The binder covered a largely helical surface of a Citrobacter tail fiber assembly protein, where hydrophobic side chains lay beside charged ones, together with a loop near the target's C-terminus. It was a nanobody of 121 residues. Every structure here was predicted, and every binding outcome was inferred from those predictions rather than measured.

Target sequence: YKALFDAQGKGKIIKPDDNGYPVASEPVIDYVATAEAERTRRMSALTLRINRLVEAQDDGDITDSELAELAVLRECRTKLRRMDLSNAPDIDWPEVPGDVA

Starting binder: QVQLVETGGGLVQPGGSLRLSCAASGFTVSDGLMGWARQVPGKGLEWVSYIDSDGYIGYQDSVKGRFTISRDNAKSTVYLQMNSLKPEDTAVYYCATLVFDDGTGGPTFSWGQGTQVTVSS

Predicted starting complex, target first:
Amino acid sequence: YKALFDAQGKGKIIKPDDNGYPVASEPVIDYVATAEAERTRRMSALTLRINRLVEAQDDGDITDSELAELAVLRECRTKLRRMDLSNAPDIDWPEVPGDVA
Amino acid sequence: QVQLVETGGGLVQPGGSLRLSCAASGFTVSDGLMGWARQVPGKGLEWVSYIDSDGYIGYQDSVKGRFTISRDNAKSTVYLQMNSLKPEDTAVYYCATLVFDDGTGGPTFSWGQGTQVTVSS
Repeated sequence: YKALFDAQGKGKIIKPDDNGYPVASEPVIDYVATAEAERTRRMSALTLRINRLVEAQDDGDITDSELAELAVLRECRTKLRRMDLSNAPDIDWPEVPGDVA
Repeated sequence: QVQLVETGGGLVQPGGSLRLSCAASGFTVSDGLMGWARQVPGKGLEWVSYIDSDGYIGYQDSVKGRFTISRDNAKSTVYLQMNSLKPEDTAVYYCATLVFDDGTGGPTFSWGQGTQVTVSS
């Protein structure tokens, strides 16, 4: 009984075998779902930067260089949103200006 | 290869209007960020307006309500309609588009050669 719950806690998938008994099995890597999660992470980081610049624009204190940065970051986010991820894991993620570790 | 050619500049009196055109080739106009920048004498280069691939439009505060950016995808052309022109709008106007490099140094702008706009009585 508890061995199956412990296997779920370790990332194992519970599904029936040929005889209908529940067994732990190795997880299937869903490369498209993994790529979608990575896109969401990248887009969320861009959205944070974009929102700060939109606030500066709304307050009327955005500089010319910040106006250009806002336009570039918005286009980067749109490119991410529109990417076809069906070829995962072979995804060529776009570089984002100022996104250095 | 991306190419941008600006036309429509000239001499106009204060309060007048001009429409700038930017003919684009080597990419799909609706799939990219398009913009206008200007080189004002003594002030360096400044952004004026942009339209992105989602259709989001931005304007520099000094031109809001006077300038209108638009695009015609069938003609591969971006326009800047400039109304109520002031002497301060005198500049060389450049069309620009954002180009994404294949996995190197990040995206960069490609520029046209510019068109002169002079607003003078």

Numbering runs sequentially along each chain and follows no antibody scheme. Each variant was made from, and compared with, the best binder so far, called the working design.

## Variant 1: position 53

The predicted verdict on p.Ser53Gln, in CDR2, was greatly reduced binding. Ser53 had hydrogen-bonded to target Glu75, with backbone hydrogen bonds to Glu75 and Arg82 as well. The variant could not be placed reliably on the target, so its contacts were unknown. Glutamine may have been too long for a site that suited serine, and the edit was dropped.

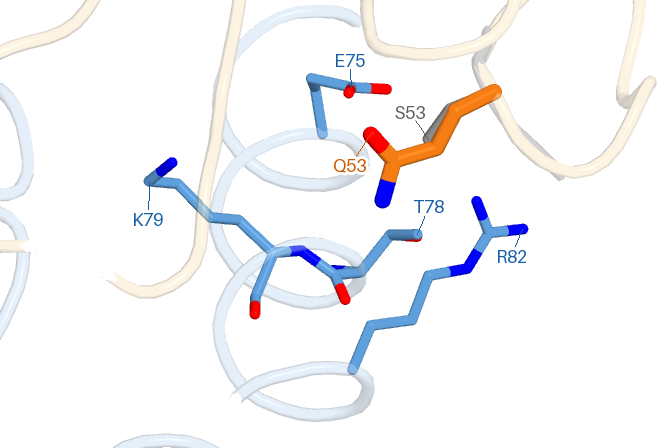
The p.Ser53Gln variant laid onto the earlier pose, with the old side chain gray, the new one orange, and target Glu75, Thr78, Lys79 and Arg82 blue. Here and below, any dashes link polar atoms that lie close in one sampled model; the discussion ignores those that don't recur across predictions.

## Variant 2: position 50

The computed expectation was that p.Tyr50Leu, in CDR2, strengthened binding. Tyrosine had rested against target Leu67 and Ala71. Leucine kept those contacts and added Ala68, while binder Trp47 gained contact with target Asp64. The smaller, branched side chain probably fitted this hydrophobic stretch of helix more closely. The edit was carried forward.

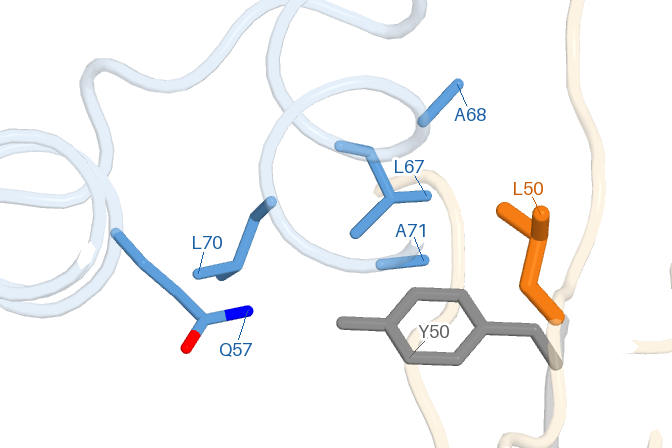
The p.Tyr50Leu edit beside target Leu67, Ala68 and Ala71.

## Variant 3: position 54

Introducing p.Asp54Phe into CDR2 decreased the binder's predicted affinity. Aspartate had formed a hydrogen bond with target Thr78 and salt bridges with Arg81 and Arg82, whereas phenylalanine only leaned on Thr78. A bulky ring seemed poorly suited to this polar patch, and Asp54 stayed.

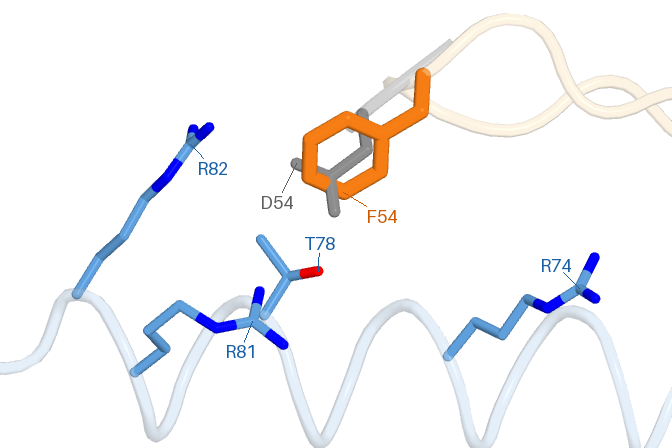
The p.Asp54Phe edit with target Thr78, Arg81 and Arg82.

## Variant 4: position 106

In the prediction, the CDR3 variant p.Gly106Leu looked like neither a better nor a worse binder than the working design. Glycine's backbone hydrogen bond to target Glu95 gave way to leucine packing against that residue, and binder Gly105 gained a main-chain hydrogen bond to it. These changes may have offset each other. The edit was not kept.

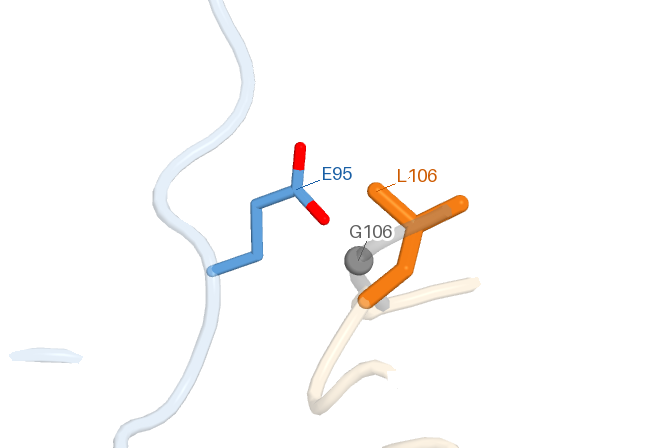
The p.Gly106Leu edit next to target Glu95.

## Variant 5: position 56

Introduced into CDR2 of the working design, p.Tyr56Trp produced a gain in predicted binding. Tyrosine had hydrogen-bonded to target Gln57 and lain against Arg74. Tryptophan gave up the hydrogen bond but covered Leu67, Leu70 and Ala71 as well as Arg74. Its broader ring probably buried enough hydrophobic surface to outweigh that loss. Trp56 joined Leu50 in the working design.

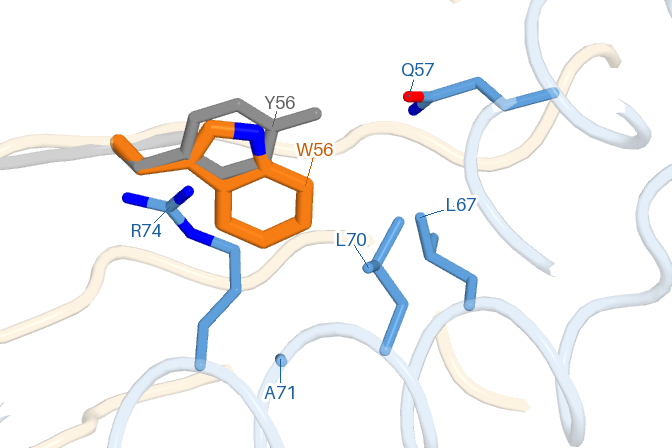
The p.Tyr56Trp edit among target Gln57, Leu67, Leu70, Ala71 and Arg74.

## Variant 6: position 106

The computed verdict on p.Gly106Asp, in CDR3, was essentially unchanged binding. In this working design, glycine only grazed target Glu95, and aspartate brought a negative charge close to it. Like charges repel, but solvent exposure or loop flexibility may have softened the effect. Gly106 was retained.

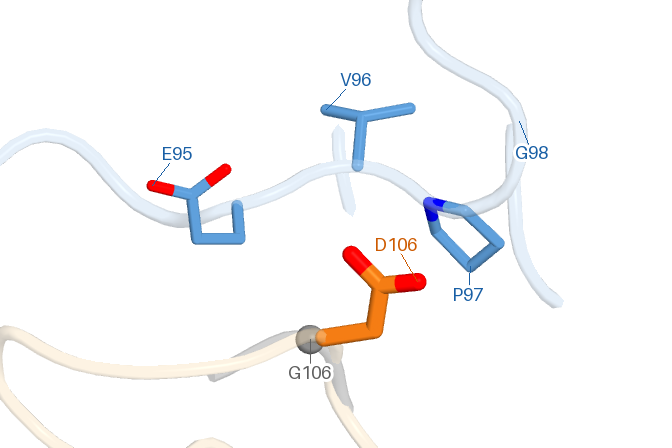
The p.Gly106Asp edit near target Glu95, Val96 and Pro97.

## Variant 7: position 56

The prediction was that p.Trp56Gln, in CDR2, weakened binding. Tryptophan's packing across target Leu67, Leu70, Ala71 and Arg74 shrank to a glancing contact with Arg74, and binder Asp52 lost its salt bridge to that arginine. Together with the tyrosine comparison, this suggested that the site rewarded a broad, largely nonpolar side chain. Trp56 stayed.

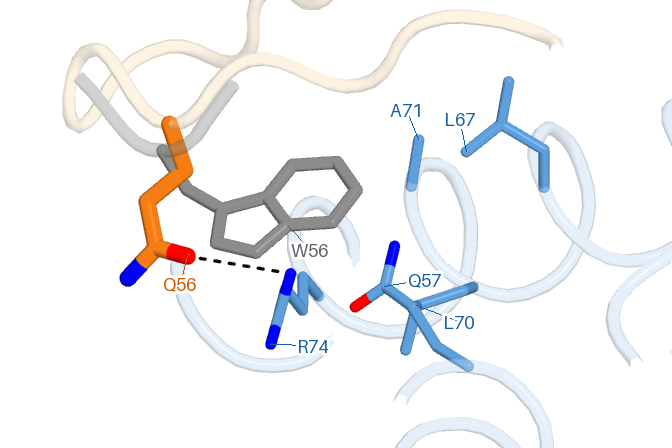
The p.Trp56Gln edit with target Leu67, Leu70, Ala71 and Arg74.

## Variant 8: position 53

As modelled, the CDR2 variant p.Ser53Phe looked like a far worse binder than the working design. Serine's hydrogen bonding to target Glu75 disappeared, phenylalanine settled against Arg82, and the binder shifted on the target. Since polar glutamine and nonpolar phenylalanine both fared badly, the position probably needed a small residue able to bond with Glu75. The edit was discarded.

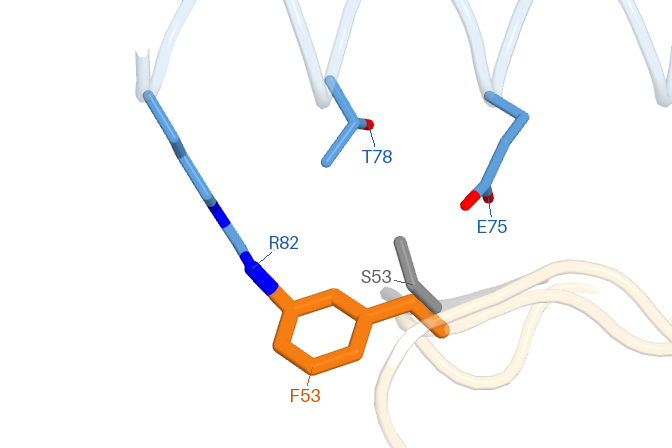
The p.Ser53Phe edit beside target Glu75, Thr78 and Arg82.

## Variant 9: position 105

Introduced into CDR3 of the working design, p.Gly105His produced no net change in predicted binding. Histidine, like glycine before it, scarcely reached target Glu95, so the added side chain apparently found little to engage. The working design stayed as it was.

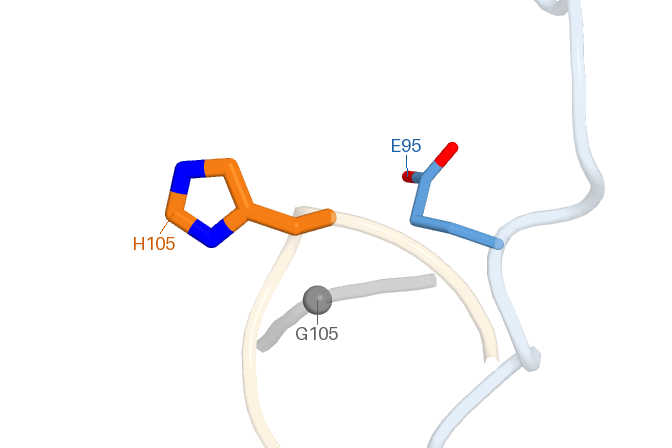
The p.Gly105His edit near target Glu95.

## Variant 10: positions 32, 105, 106 and 107

The predicted verdict on p.Gly32Asn in CDR1, combined with p.Gly105His, p.Gly106Leu and p.Pro107Ala in CDR3, was improved binding. Position 32 only brushed target Glu75, both before and after. In CDR3, where the glycines had hardly met target Glu95, His105 now packed against Asp92 and Leu106 lay along Glu95, Val96 and Pro97. Ala107 gave up proline's contact with target Pro97, and both His105 and Ala107 formed backbone-to-backbone hydrogen bonds with Glu95. Binder Phe100 lost its contact with target Glu75.

Proline lacks a backbone amide hydrogen and restricts the chain, so replacing it may have let the loop pair with the target's backbone. However, p.Pro107Ala and p.Gly32Asn were never tried alone, and the other edits had been neutral singly, so no one edit could take the credit. All four were carried forward.

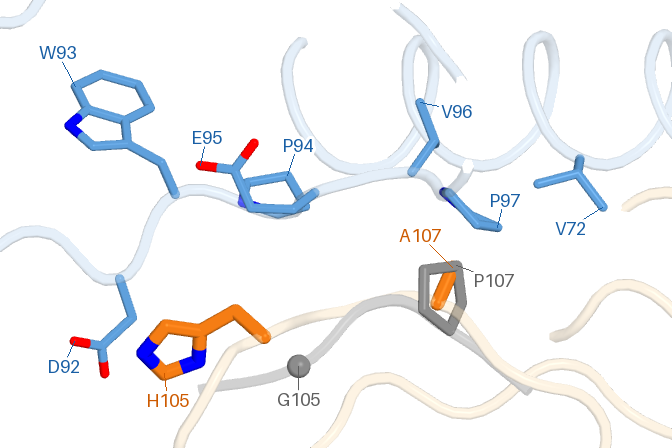
The p.Pro107Ala and p.Gly105His edits with target Asp92, Glu95, Val96 and Pro97.

## Variant 11: positions 50, 54, 98 and 100

The computed expectation was that p.Leu50Asn and p.Asp54Glu in CDR2, together with p.Leu98Thr and p.Phe100Tyr in CDR3, severely weakened binding. Beforehand, binder Leu50 had contacted target Leu67, Ala68 and Ala71, and binder Leu98 had contacted target Val72 and Glu75. Asp54 had bonded to target Thr78, Arg81 and Arg82, while Phe100 lay against target Lys79 and Pro94.

The variant had no dependable placement from which to read new contacts. Exchanging the leucines for polar residues plausibly undermined hydrophobic packing, although the individual effects could not be separated. None of the edits was kept.

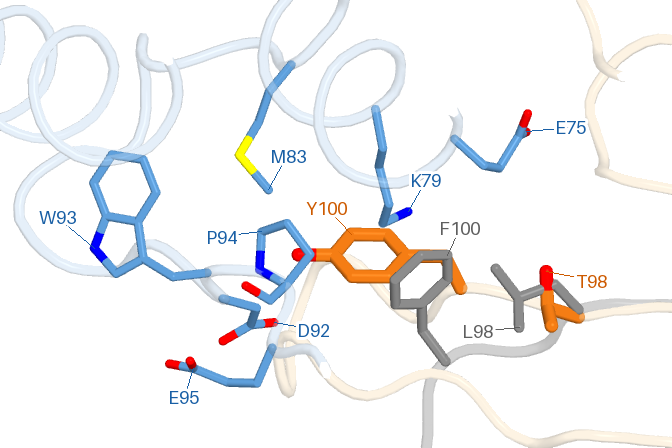
The p.Phe100Tyr and p.Leu98Thr edits laid onto the earlier pose, near target Glu75, Lys79 and Pro94.

## Variant 12: position 106

Introducing p.Leu106Phe into CDR3 left predicted affinity about the same. Phenylalanine lay along target Glu95, Val96 and Pro97 just as leucine had, suggesting that this loop accepted either hydrophobic shape without rewarding extra size. Leu106 remained.

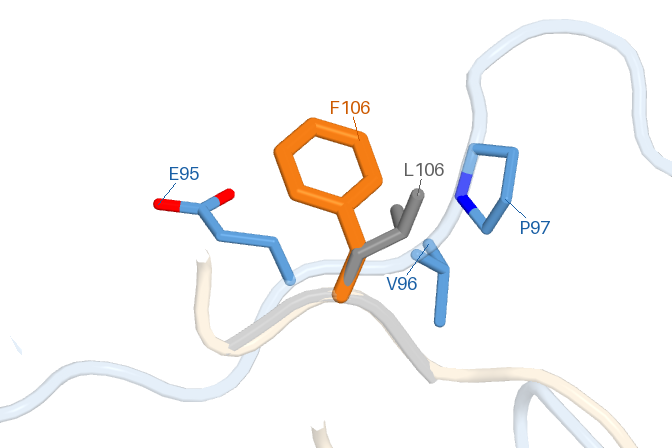
The p.Leu106Phe edit alongside target Glu95, Val96 and Pro97.

## Variant 13: position 100

The CDR3 variant p.Phe100Tyr looked, as modelled, like neither a better nor a worse binder than the working design. Either ring rested on target Lys79 and Pro94, and the hydroxyl added no evident interaction. This edit alone was therefore unlikely to explain the outcome of variant 11. Phe100 stayed.

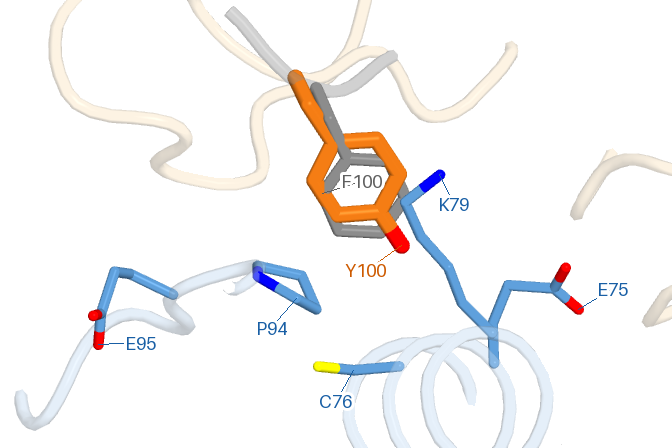
The p.Phe100Tyr edit with target Lys79 and Pro94.

## Variant 14: position 54

Introduced into CDR2 of the working design, p.Asp54Tyr produced a loss in predicted binding. Aspartate's hydrogen bond to target Thr78 and salt bridges to Arg81 and Arg82 were replaced by packing against Thr78 and Arg82 and a hydrogen bond to Arg82. Even with a hydroxyl, an aromatic ring seemed a poor match here. The edit was dropped.

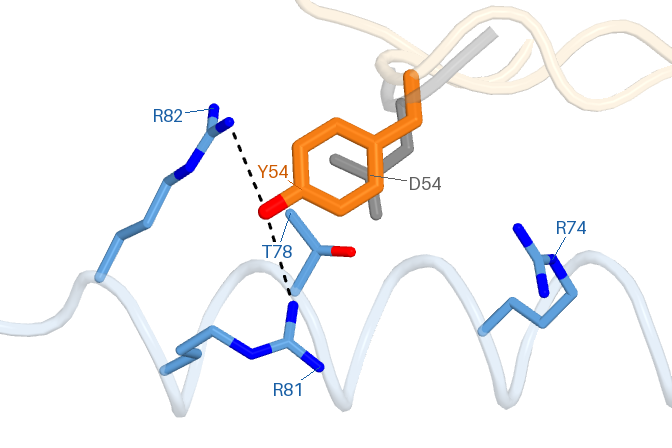
The p.Asp54Tyr edit beside target Thr78, Arg81 and Arg82.

## Variant 15: position 32

The computed verdict on p.Asn32Gln, in CDR1, was essentially unchanged binding. Both amides made only marginal contact with target Glu75, so the extra length apparently offered nothing. Asn32 was retained.

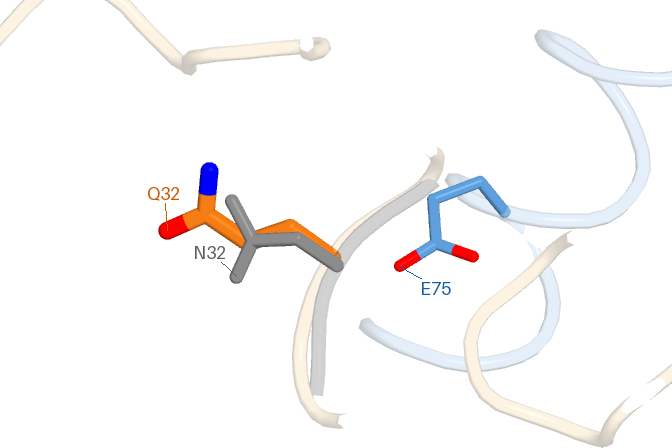
The p.Asn32Gln edit near target Glu75.

## Variant 16: position 54

The prediction was that p.Asp54Gln, in CDR2, left binding about the same. Glutamine rested against target Thr78 but lost aspartate's hydrogen bond to it and the salt bridges with Arg81 and Arg82. The contacts alone did not explain this, since phenylalanine had made the same exchange and fared worse. The aromatic residues may thus have suffered more from their bulk or lower polarity than from the missing charge. Asp54 stayed.

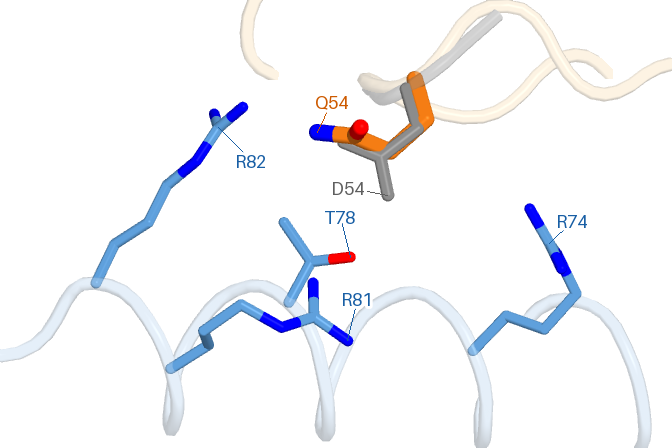
The p.Asp54Gln edit with target Thr78, Arg81 and Arg82.

## The resulting design and its lessons

The best design overall was variant 10, which carried p.Gly32Asn, p.Tyr50Leu, p.Tyr56Trp, p.Gly105His, p.Gly106Leu and p.Pro107Ala. It was predicted to bind far better than the starting binder, and its interface was modelled with confidence.

Final binder: QVQLVETGGGLVQPGGSLRLSCAASGFTVSDNLMGWARQVPGKGLEWVSLIDSDGWIGYQDSVKGRFTISRDNAKSTVYLQMNSLKPEDTAVYYCATLVFDDGTHLATFSWGQGTQVTVSS

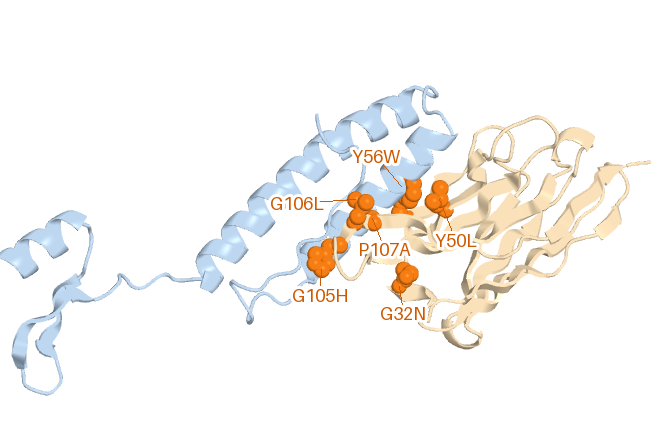
The whole final complex, with the target pale blue, the binder pale orange, and side chains that differ from the start as orange spheres.

On the target's helical surface from Leu67 to Val72, the predictions favored well-fitted hydrophobic side chains: leucine at binder position 50 and tryptophan at 56, with binder Leu33, Trp47, Leu98 and Phe109 completing the packing. At the neighboring charged patch, they favored a small serine at binder position 53, bonded to target Glu75, and a polar, nonaromatic residue at 54, where aspartate and glutamine served about equally. Binder Asp52 supplied a salt bridge to target Arg74.

Along the target's loop, the favored CDR3 had His105, Leu106 and Ala107 together, pairing its backbone with target Glu95. Binder position 106 accepted leucine or phenylalanine, and 100 accepted phenylalanine or tyrosine. The predictions argued against larger residues at 53, aromatic rings at 54, glutamine at 56 and, less certainly, polar replacements for the leucines at 50 and 98.